Designing a minibinder for a Nocardia ESAT-6-like protein

The target is an ESAT-6-like protein from Nocardia. Its site is a long, mostly helical surface of nonpolar side chains interspersed with polar and charged ones, and the binder lays two helices along it. All structures and binding effects here are computed predictions, not laboratory measurements.

The target's sequence is: MGGELRVDPNRLWEASRFVSDQAAAMRAQLKQLDDTIGKRLLAEGWDSKAASAYEGSWTEWKQGADTVIAALDDSSAALITAANGYVAQDVSFHDGIAGSSLDLPEI

The 79-residue starting binder is: MSNEEAADLYELQIEGVEEITETVRRSINTIPALERDILPGDSPLGKRFVDNMNGAKNGFIRASERTVARFEAIVAALR

Backbone model:
């Protein structure tokens, strides 16, 4: 390994997929809970202080879940960017050794 | 719907919130272990990534705690 801080881009792509899959699973869980219980309490709930408190609390919580899902998606994108950066760095090092007289493809 | 039926539905809602919250906790706590397997040493990329995910996790856990507390108060009032 020569003491490099090199990262295997395949592992970063795998981590990106794991994070993206977690975000998708959370979105599905949230939808299922909202479709089966959340909307039922709003539709069949009381015209009362309890119904108003429920709606506000549920909306707040769903917004928090959306924020986590967005952060997971952003982190997945950052992992892809990091993986692409390490691939580009490896290509540039190899290209610098092999292509001392850089030729453009079509000039 | 009766108070008892509504309390039962609120309890099911609490369980759903807690289940999703545990999924978030486990998922985000797993990410640093994955990162340590991939990013050697004290990579600055690794720290920023972990700090961002922990922030989102902690905010969501607090939101879940507030929501559960509100729902528990409703259940107590209904029963």
């Amino acid at each position: 390994m020569g003491g490099e801080l090199r990262v295997d881009p395949n592992r970063l792509w795998e981590a990106s997929r794991f994070v993206s899959d977690q975000a998708a699973a959370m979105r599905a869980q949230l939808k299922q809970l909202d479709d089966t219980i959340g909307k039922r309490l709003l539709a069949e709930g009381w015209d009362s202080k309890a119904a108003s408190a429920y709606e506000g609390s549920w909306t707040e919580w769903k917004q928090g879940a959306d924020t986590v899902i967005a952060a997971l998606d952003d982190s997945s994108a950052a992992l892809i960017t990091a993986a692409n950066g390490y691939v580009a760095q490896d290509v540039s090092f190899h290209d610098g050794i092999a292509g001392s007289s850089l030729d453009l493809p079509e000039i | 719907m009766s108070n008892e039926e509504a309390a039962d539905l609120y309890e099911l809602q609490i369980e759903g919130v807690e289940e999703i919250t545990e999924t978030v906790r486990r998922s985000i706590n797993t990410i640093p272990a994955l990162e340590r397997d991939i990013l050697p040493g004290d990579s600055p990329l690794g720290k920023r990534f972990v700090d961002n995910m922990n922030g989102a996790k902690n905010g969501f856990i607090r939101a879940s705690e507030r929501t559960v507390a509100r729902f528990e108060a409703i259940v107590a009032a209904l029963r």

Edits are always in the binder. Each mutant is compared with the parent, the best design so far, and its edits carry forward only if it becomes the new parent.

Does predicted binding rise with histidine in place of Phe60, which rests against the target's Trp61, Gly64, Ala65 and Val68 from the second helix? No, it falls sharply. Histidine keeps those neighbours and adds a hydrogen bond to the Ala65 backbone, but burying a polar ring probably costs more than that bond repays.

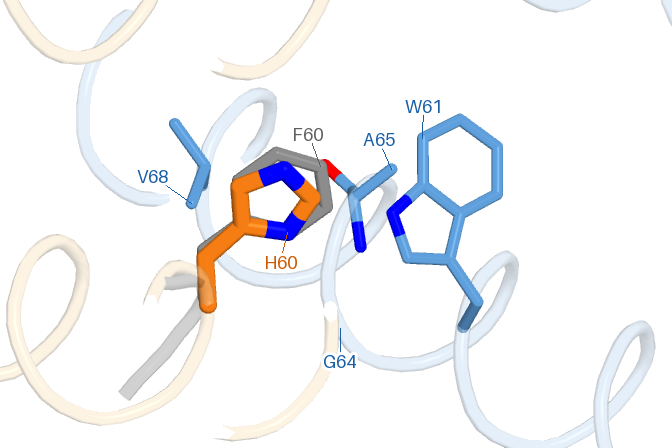
Histidine (orange) in place of Phe60 (gray), with target Trp61, Gly64, Ala65 and Val68 in blue. Dashes in these pictures mark polar contacts in a single prediction; the text counts only contacts that most of the models share.

On the first helix, Val17 leans on the target's Trp61. Is modelled binding gained or reduced with alanine in its place? Greatly reduced. Alanine still touches Trp61, but presumably covers too little of the ring.

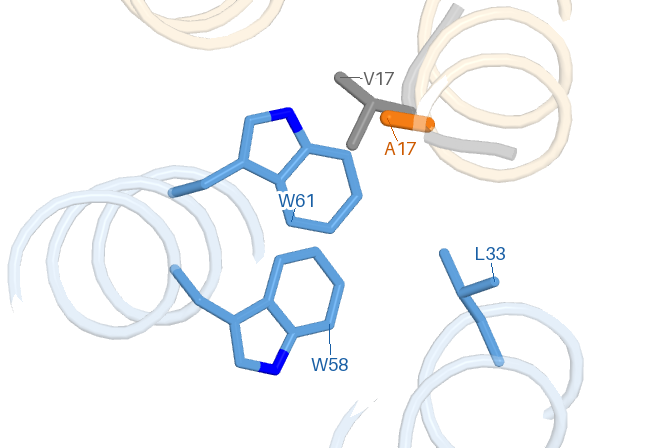
Alanine in place of Val17, with target Leu33, Trp58 and Trp61.

What affinity change is expected from isoleucine in place of Val24, which meets the target's Met26 and Val68? A large decrease. Isoleucine has the same partners, so the contacts leave this unexplained; its extra carbon may crowd a snug space.

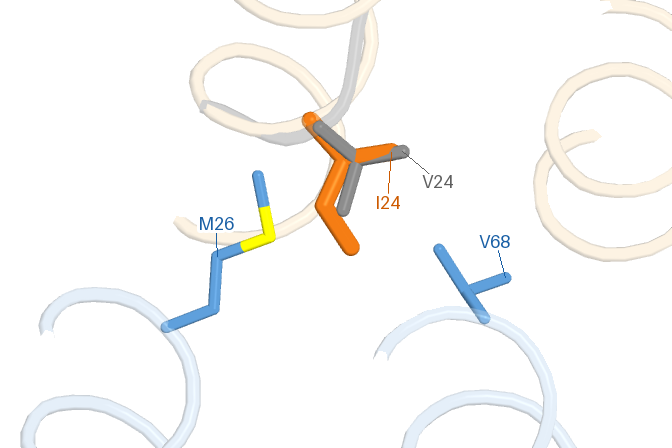
Isoleucine in place of Val24, with target Met26 and Val68.

Ala63, on the second helix, only grazes the target's Trp61. Does leucine in its place make a weaker or stronger partner? Stronger, by prediction, and this mutant becomes the parent. Leucine lies against target Glu60 and Trp61, probably filling room that alanine leaves empty.

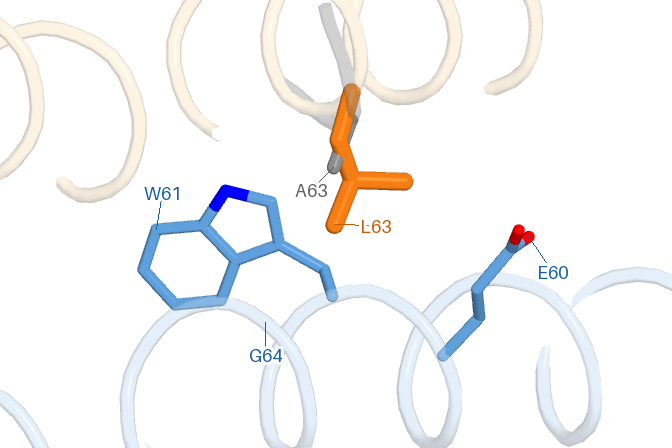
Leucine in place of Ala63, with target Glu60, Trp61 and Gly64.

Along that helix, Met53 touches target Ala71 and Leu72, and Thr67 touches target Trp61. Does computed binding rise with tyrosine in place of Met53 and leucine in place of Thr67? No, it falls. Tyrosine keeps only Leu72, leucine adds Ser57 and Trp58, and the binder's first helix loses some contacts. The bulky ring may wedge the proteins apart, but either edit could be responsible.

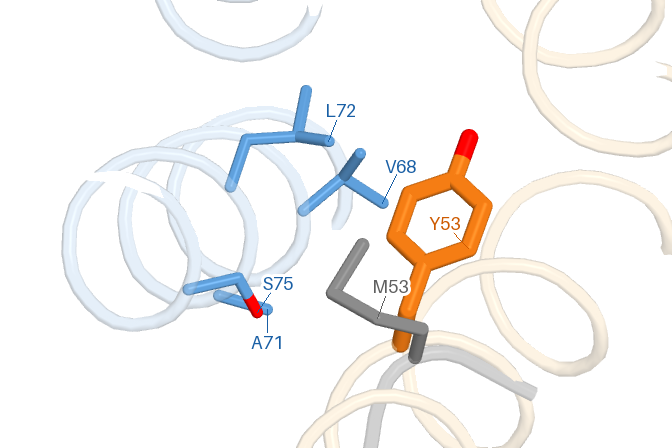
Tyrosine in place of Met53, with target Val68, Ala71, Leu72 and Ser75.

The binder's Ser27 hydrogen-bonds to target Gln22, while its Phe49 covers target Ser75 and Leu79. Is predicted binding gained or reduced with alanine in place of Ser27 and leucine in place of Phe49? Neither; it is about the same. Both keep their neighbours, and the lost hydrogen bond may be worth little in competition with water.

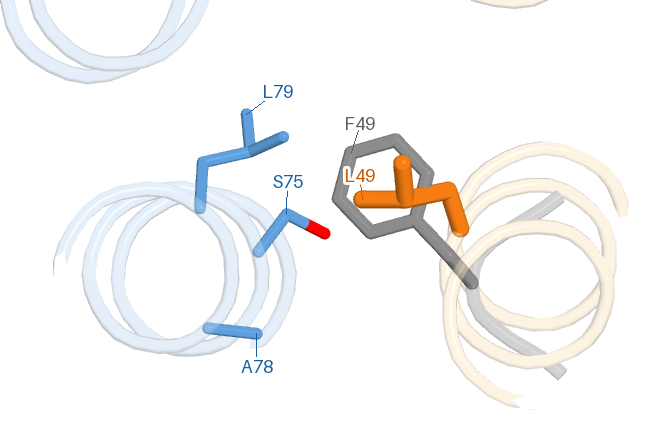
Leucine in place of Phe49, with target Ser75, Ala78 and Leu79.

Ile38 ends the first helix against the target's Arg11 and Leu12. What should we expect of affinity with glutamate in its place? No predicted change to speak of. Glutamate forms a salt bridge with Arg11 but leaves Leu12, and the binder's Asp37 loses its own bridge to Arg11, which suggests an even trade.

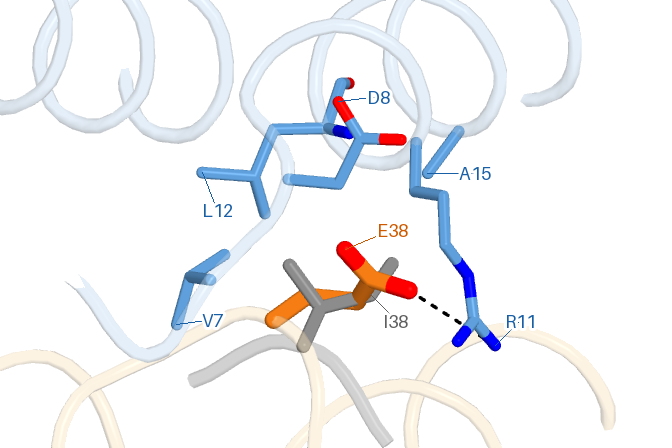
Glutamate in place of Ile38, with target Arg11 and Leu12.

Nearby, Glu35 has no lasting contact with the target. Is the mutant with leucine in its place a weaker or stronger partner? Stronger, the model suggests, and it becomes the parent. Leucine merely brushes target Leu79, so contacts explain little; removing a charge near a nonpolar surface may help.

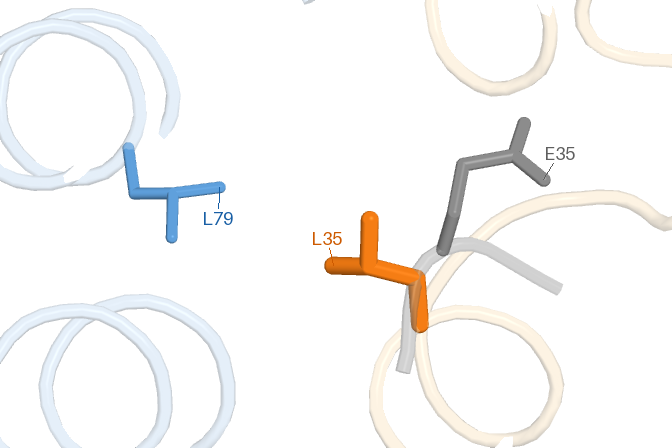
Leucine in place of Glu35, with target Leu79.

Asp37 hardly reaches target Arg11, and Arg70 forms a salt bridge with target Glu60. Does modelled binding rise with arginine in place of Asp37 and aspartate in place of Arg70? No, it stays flat. The arginine brings like charge near Arg11, while the aspartate gives up the bridge and hydrogen-bonds to target Ser57. Water may soften these charge effects, or the edits may offset each other.

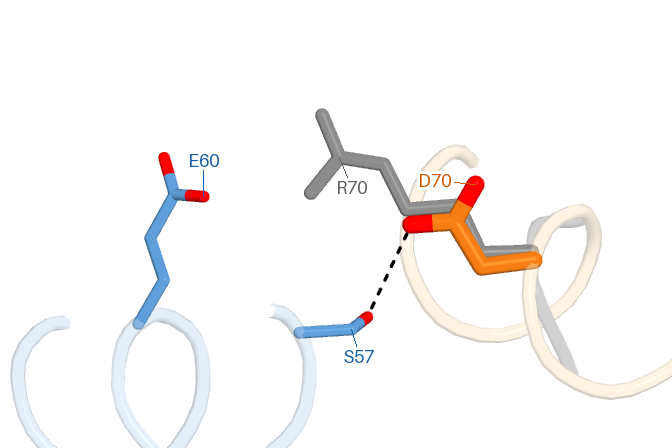
Aspartate in place of Arg70, with target Ser57 and Glu60.

Tyr10, early in the first helix, contacts target Leu41 and Tyr54; Met53 still meets target Ala71 and Leu72. Is predicted binding gained or reduced with leucine in place of each? Gained, and both edits pass into the parent. The old partners remain, with Leu10 adding target Trp46 and Leu53 adding target Ser75. Leucine may fit these surfaces more closely, though neither edit can be credited alone.

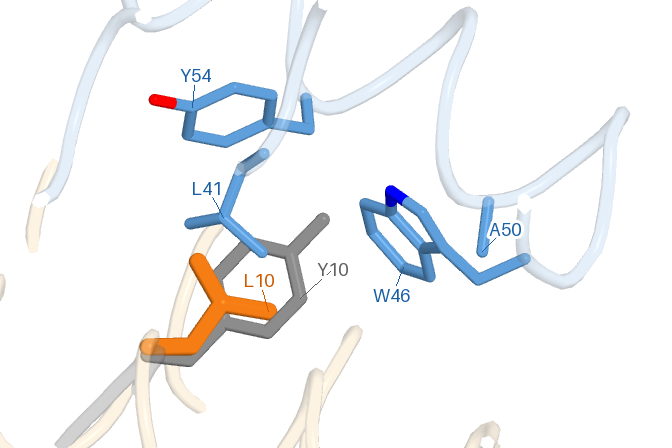
Leucine in place of Tyr10, with target Leu41, Trp46, Ala50 and Tyr54.

On the first helix, Gln13 touches target Leu33, Ile37 and Trp58 and hydrogen-bonds to Tyr54. The binder's Ile20 meets target Gln29, Leu30, Leu33 and Trp61. What affinity change is expected with threonine in place of Gln13 and phenylalanine in place of Ile20? Hardly any. Threonine keeps only Trp58, while phenylalanine trades Leu33 for Met26 and Ala65. Both positions may simply be tolerant.

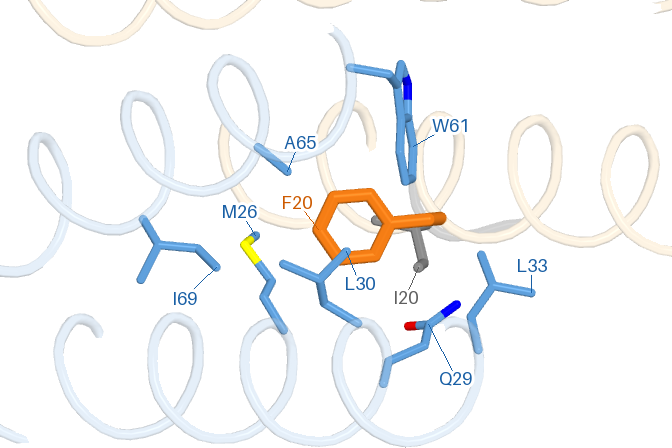
Phenylalanine in place of Ile20, with target Met26, Gln29, Leu30, Trp61 and Ala65.

Does tyrosine in place of Gln13, the hydrogen-bond partner of target Tyr54, make a weaker or stronger binder? Apparently neither, as modelled. The ring leaves Tyr54, reaches target Gly38 and Trp61, and hydrogen-bonds to Asp34 and Trp58. Contacts lost elsewhere may cancel any benefit.

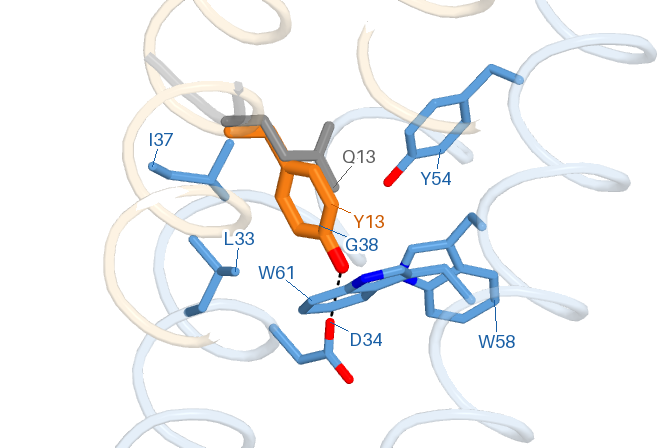
Tyrosine in place of Gln13, with target Asp34, Tyr54, Trp58 and Trp61.

Ser2, in the binder's opening loop, skims the target's Trp46. Does computed binding rise with phenylalanine in its place? No, it stays level. The ring also only skims Trp46, so its bulk probably goes unused.

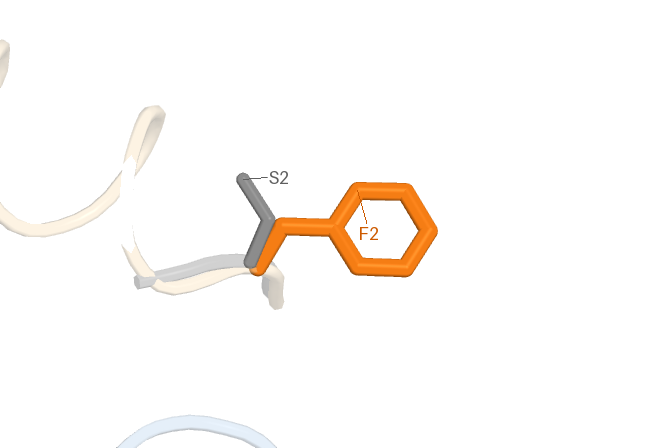
Phenylalanine in place of Ser2, with no target residue near enough to draw.

Is predicted binding gained or reduced with alanine in place of Gln13, which spans target Leu33, Ile37, Tyr54 and Trp58? Neither; it is essentially unchanged. Alanine makes only glancing contact with target Ile37 and Leu41. Together with threonine and tyrosine, this suggests that glutamine's hydrogen bond contributes little.

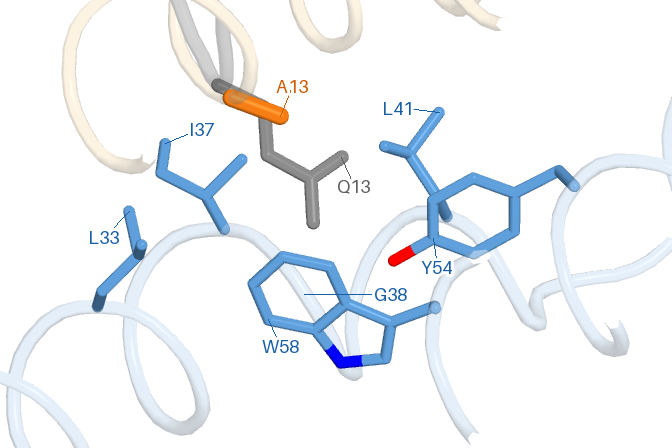
Alanine in place of Gln13, with target Ile37, Leu41, Tyr54 and Trp58.

Ile28, on the first helix, lightly touches target Val68 and Leu72. What affinity change is expected with valine in its place? Nothing of note. Valine just reaches Leu72, and the position seems marginal to the interface.

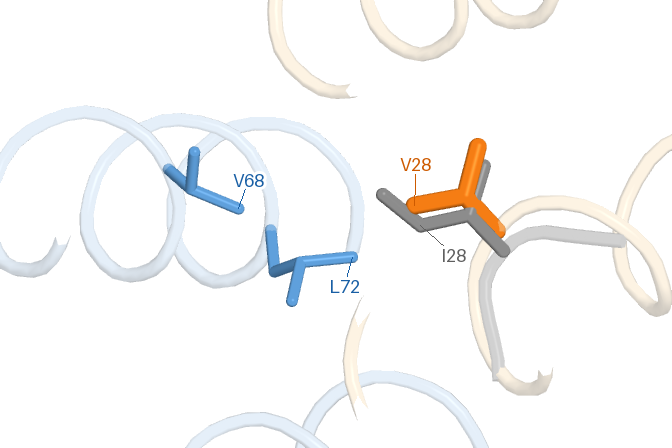
Valine in place of Ile28, with target Val68 and Leu72.

Is the binder weaker or stronger with methionine in place of Ile20, which sits among target Gln29, Leu30, Leu33 and Trp61? Neither, the prediction suggests. Methionine exchanges the leucines for target Met26, much as we might expect if this patch accommodates several large nonpolar shapes.

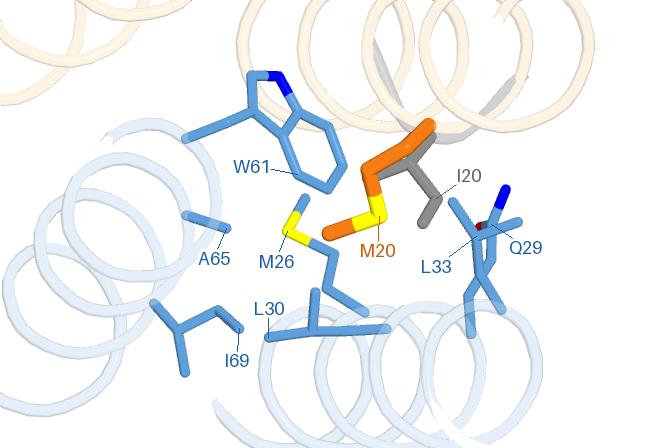
Methionine in place of Ile20, with target Met26, Gln29, Leu30, Leu33 and Trp61.

Ser27 still hydrogen-bonds to target Gln22, and Phe49 now covers target Ser75, Ala78 and Leu79. Does modelled binding rise with valine in place of Ser27 and leucine in place of Phe49? No, it holds steady. Valine rests on target Gln22 and Met26 without the bond, and leucine loses Ala78. Nonpolar contact again appears sufficient for this pair.

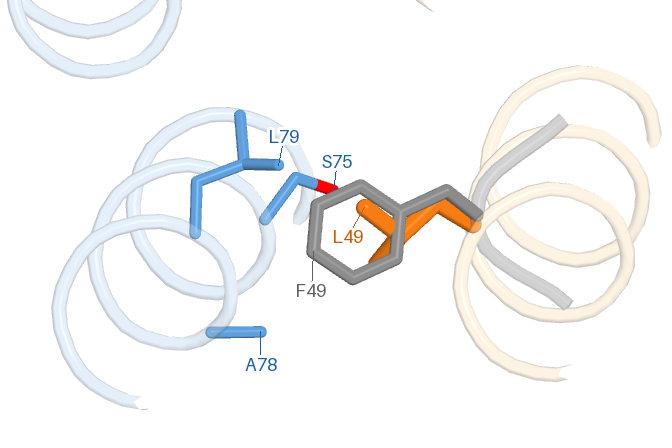
Leucine in place of Phe49, with target Ser75, Ala78 and Leu79.

The best design overall has leucine in place of Tyr10, Glu35, Met53 and Ala63. It is predicted to bind far better than the start, and its interface is modelled with confidence.

Its sequence is: MSNEEAADLLELQIEGVEEITETVRRSINTIPALLRDILPGDSPLGKRFVDNLNGAKNGFIRLSERTVARFEAIVAALR

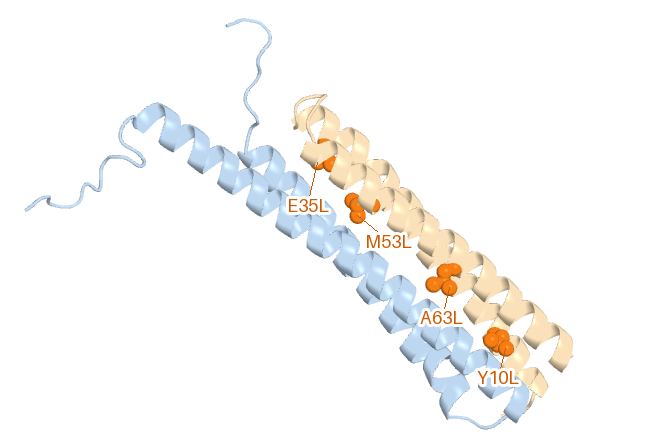
The final complex, with the target pale blue, the binder pale orange and side chains that differ from the start as orange spheres.

So what does this target want? The predictions favor closely fitted nonpolar side chains around its Trp61 and Val68: phenylalanine at binder position 60, valine at 17 and 24, and leucine at 63. They also favor leucine at 35 and, tested only together, leucines at 10 and 53, which face the target's Trp46 and Leu72 respectively.

Binder position 13 accepts small and large side chains alike, and 20 accepts several large nonpolar ones, while rearranging charges opposite target Arg11 and Glu60 brings no predicted gain. The predictions argue against pairing tyrosine at 53 with leucine at 67, and most strongly against a polar ring at 60, a smaller side chain at 17 or a bulkier one at 24.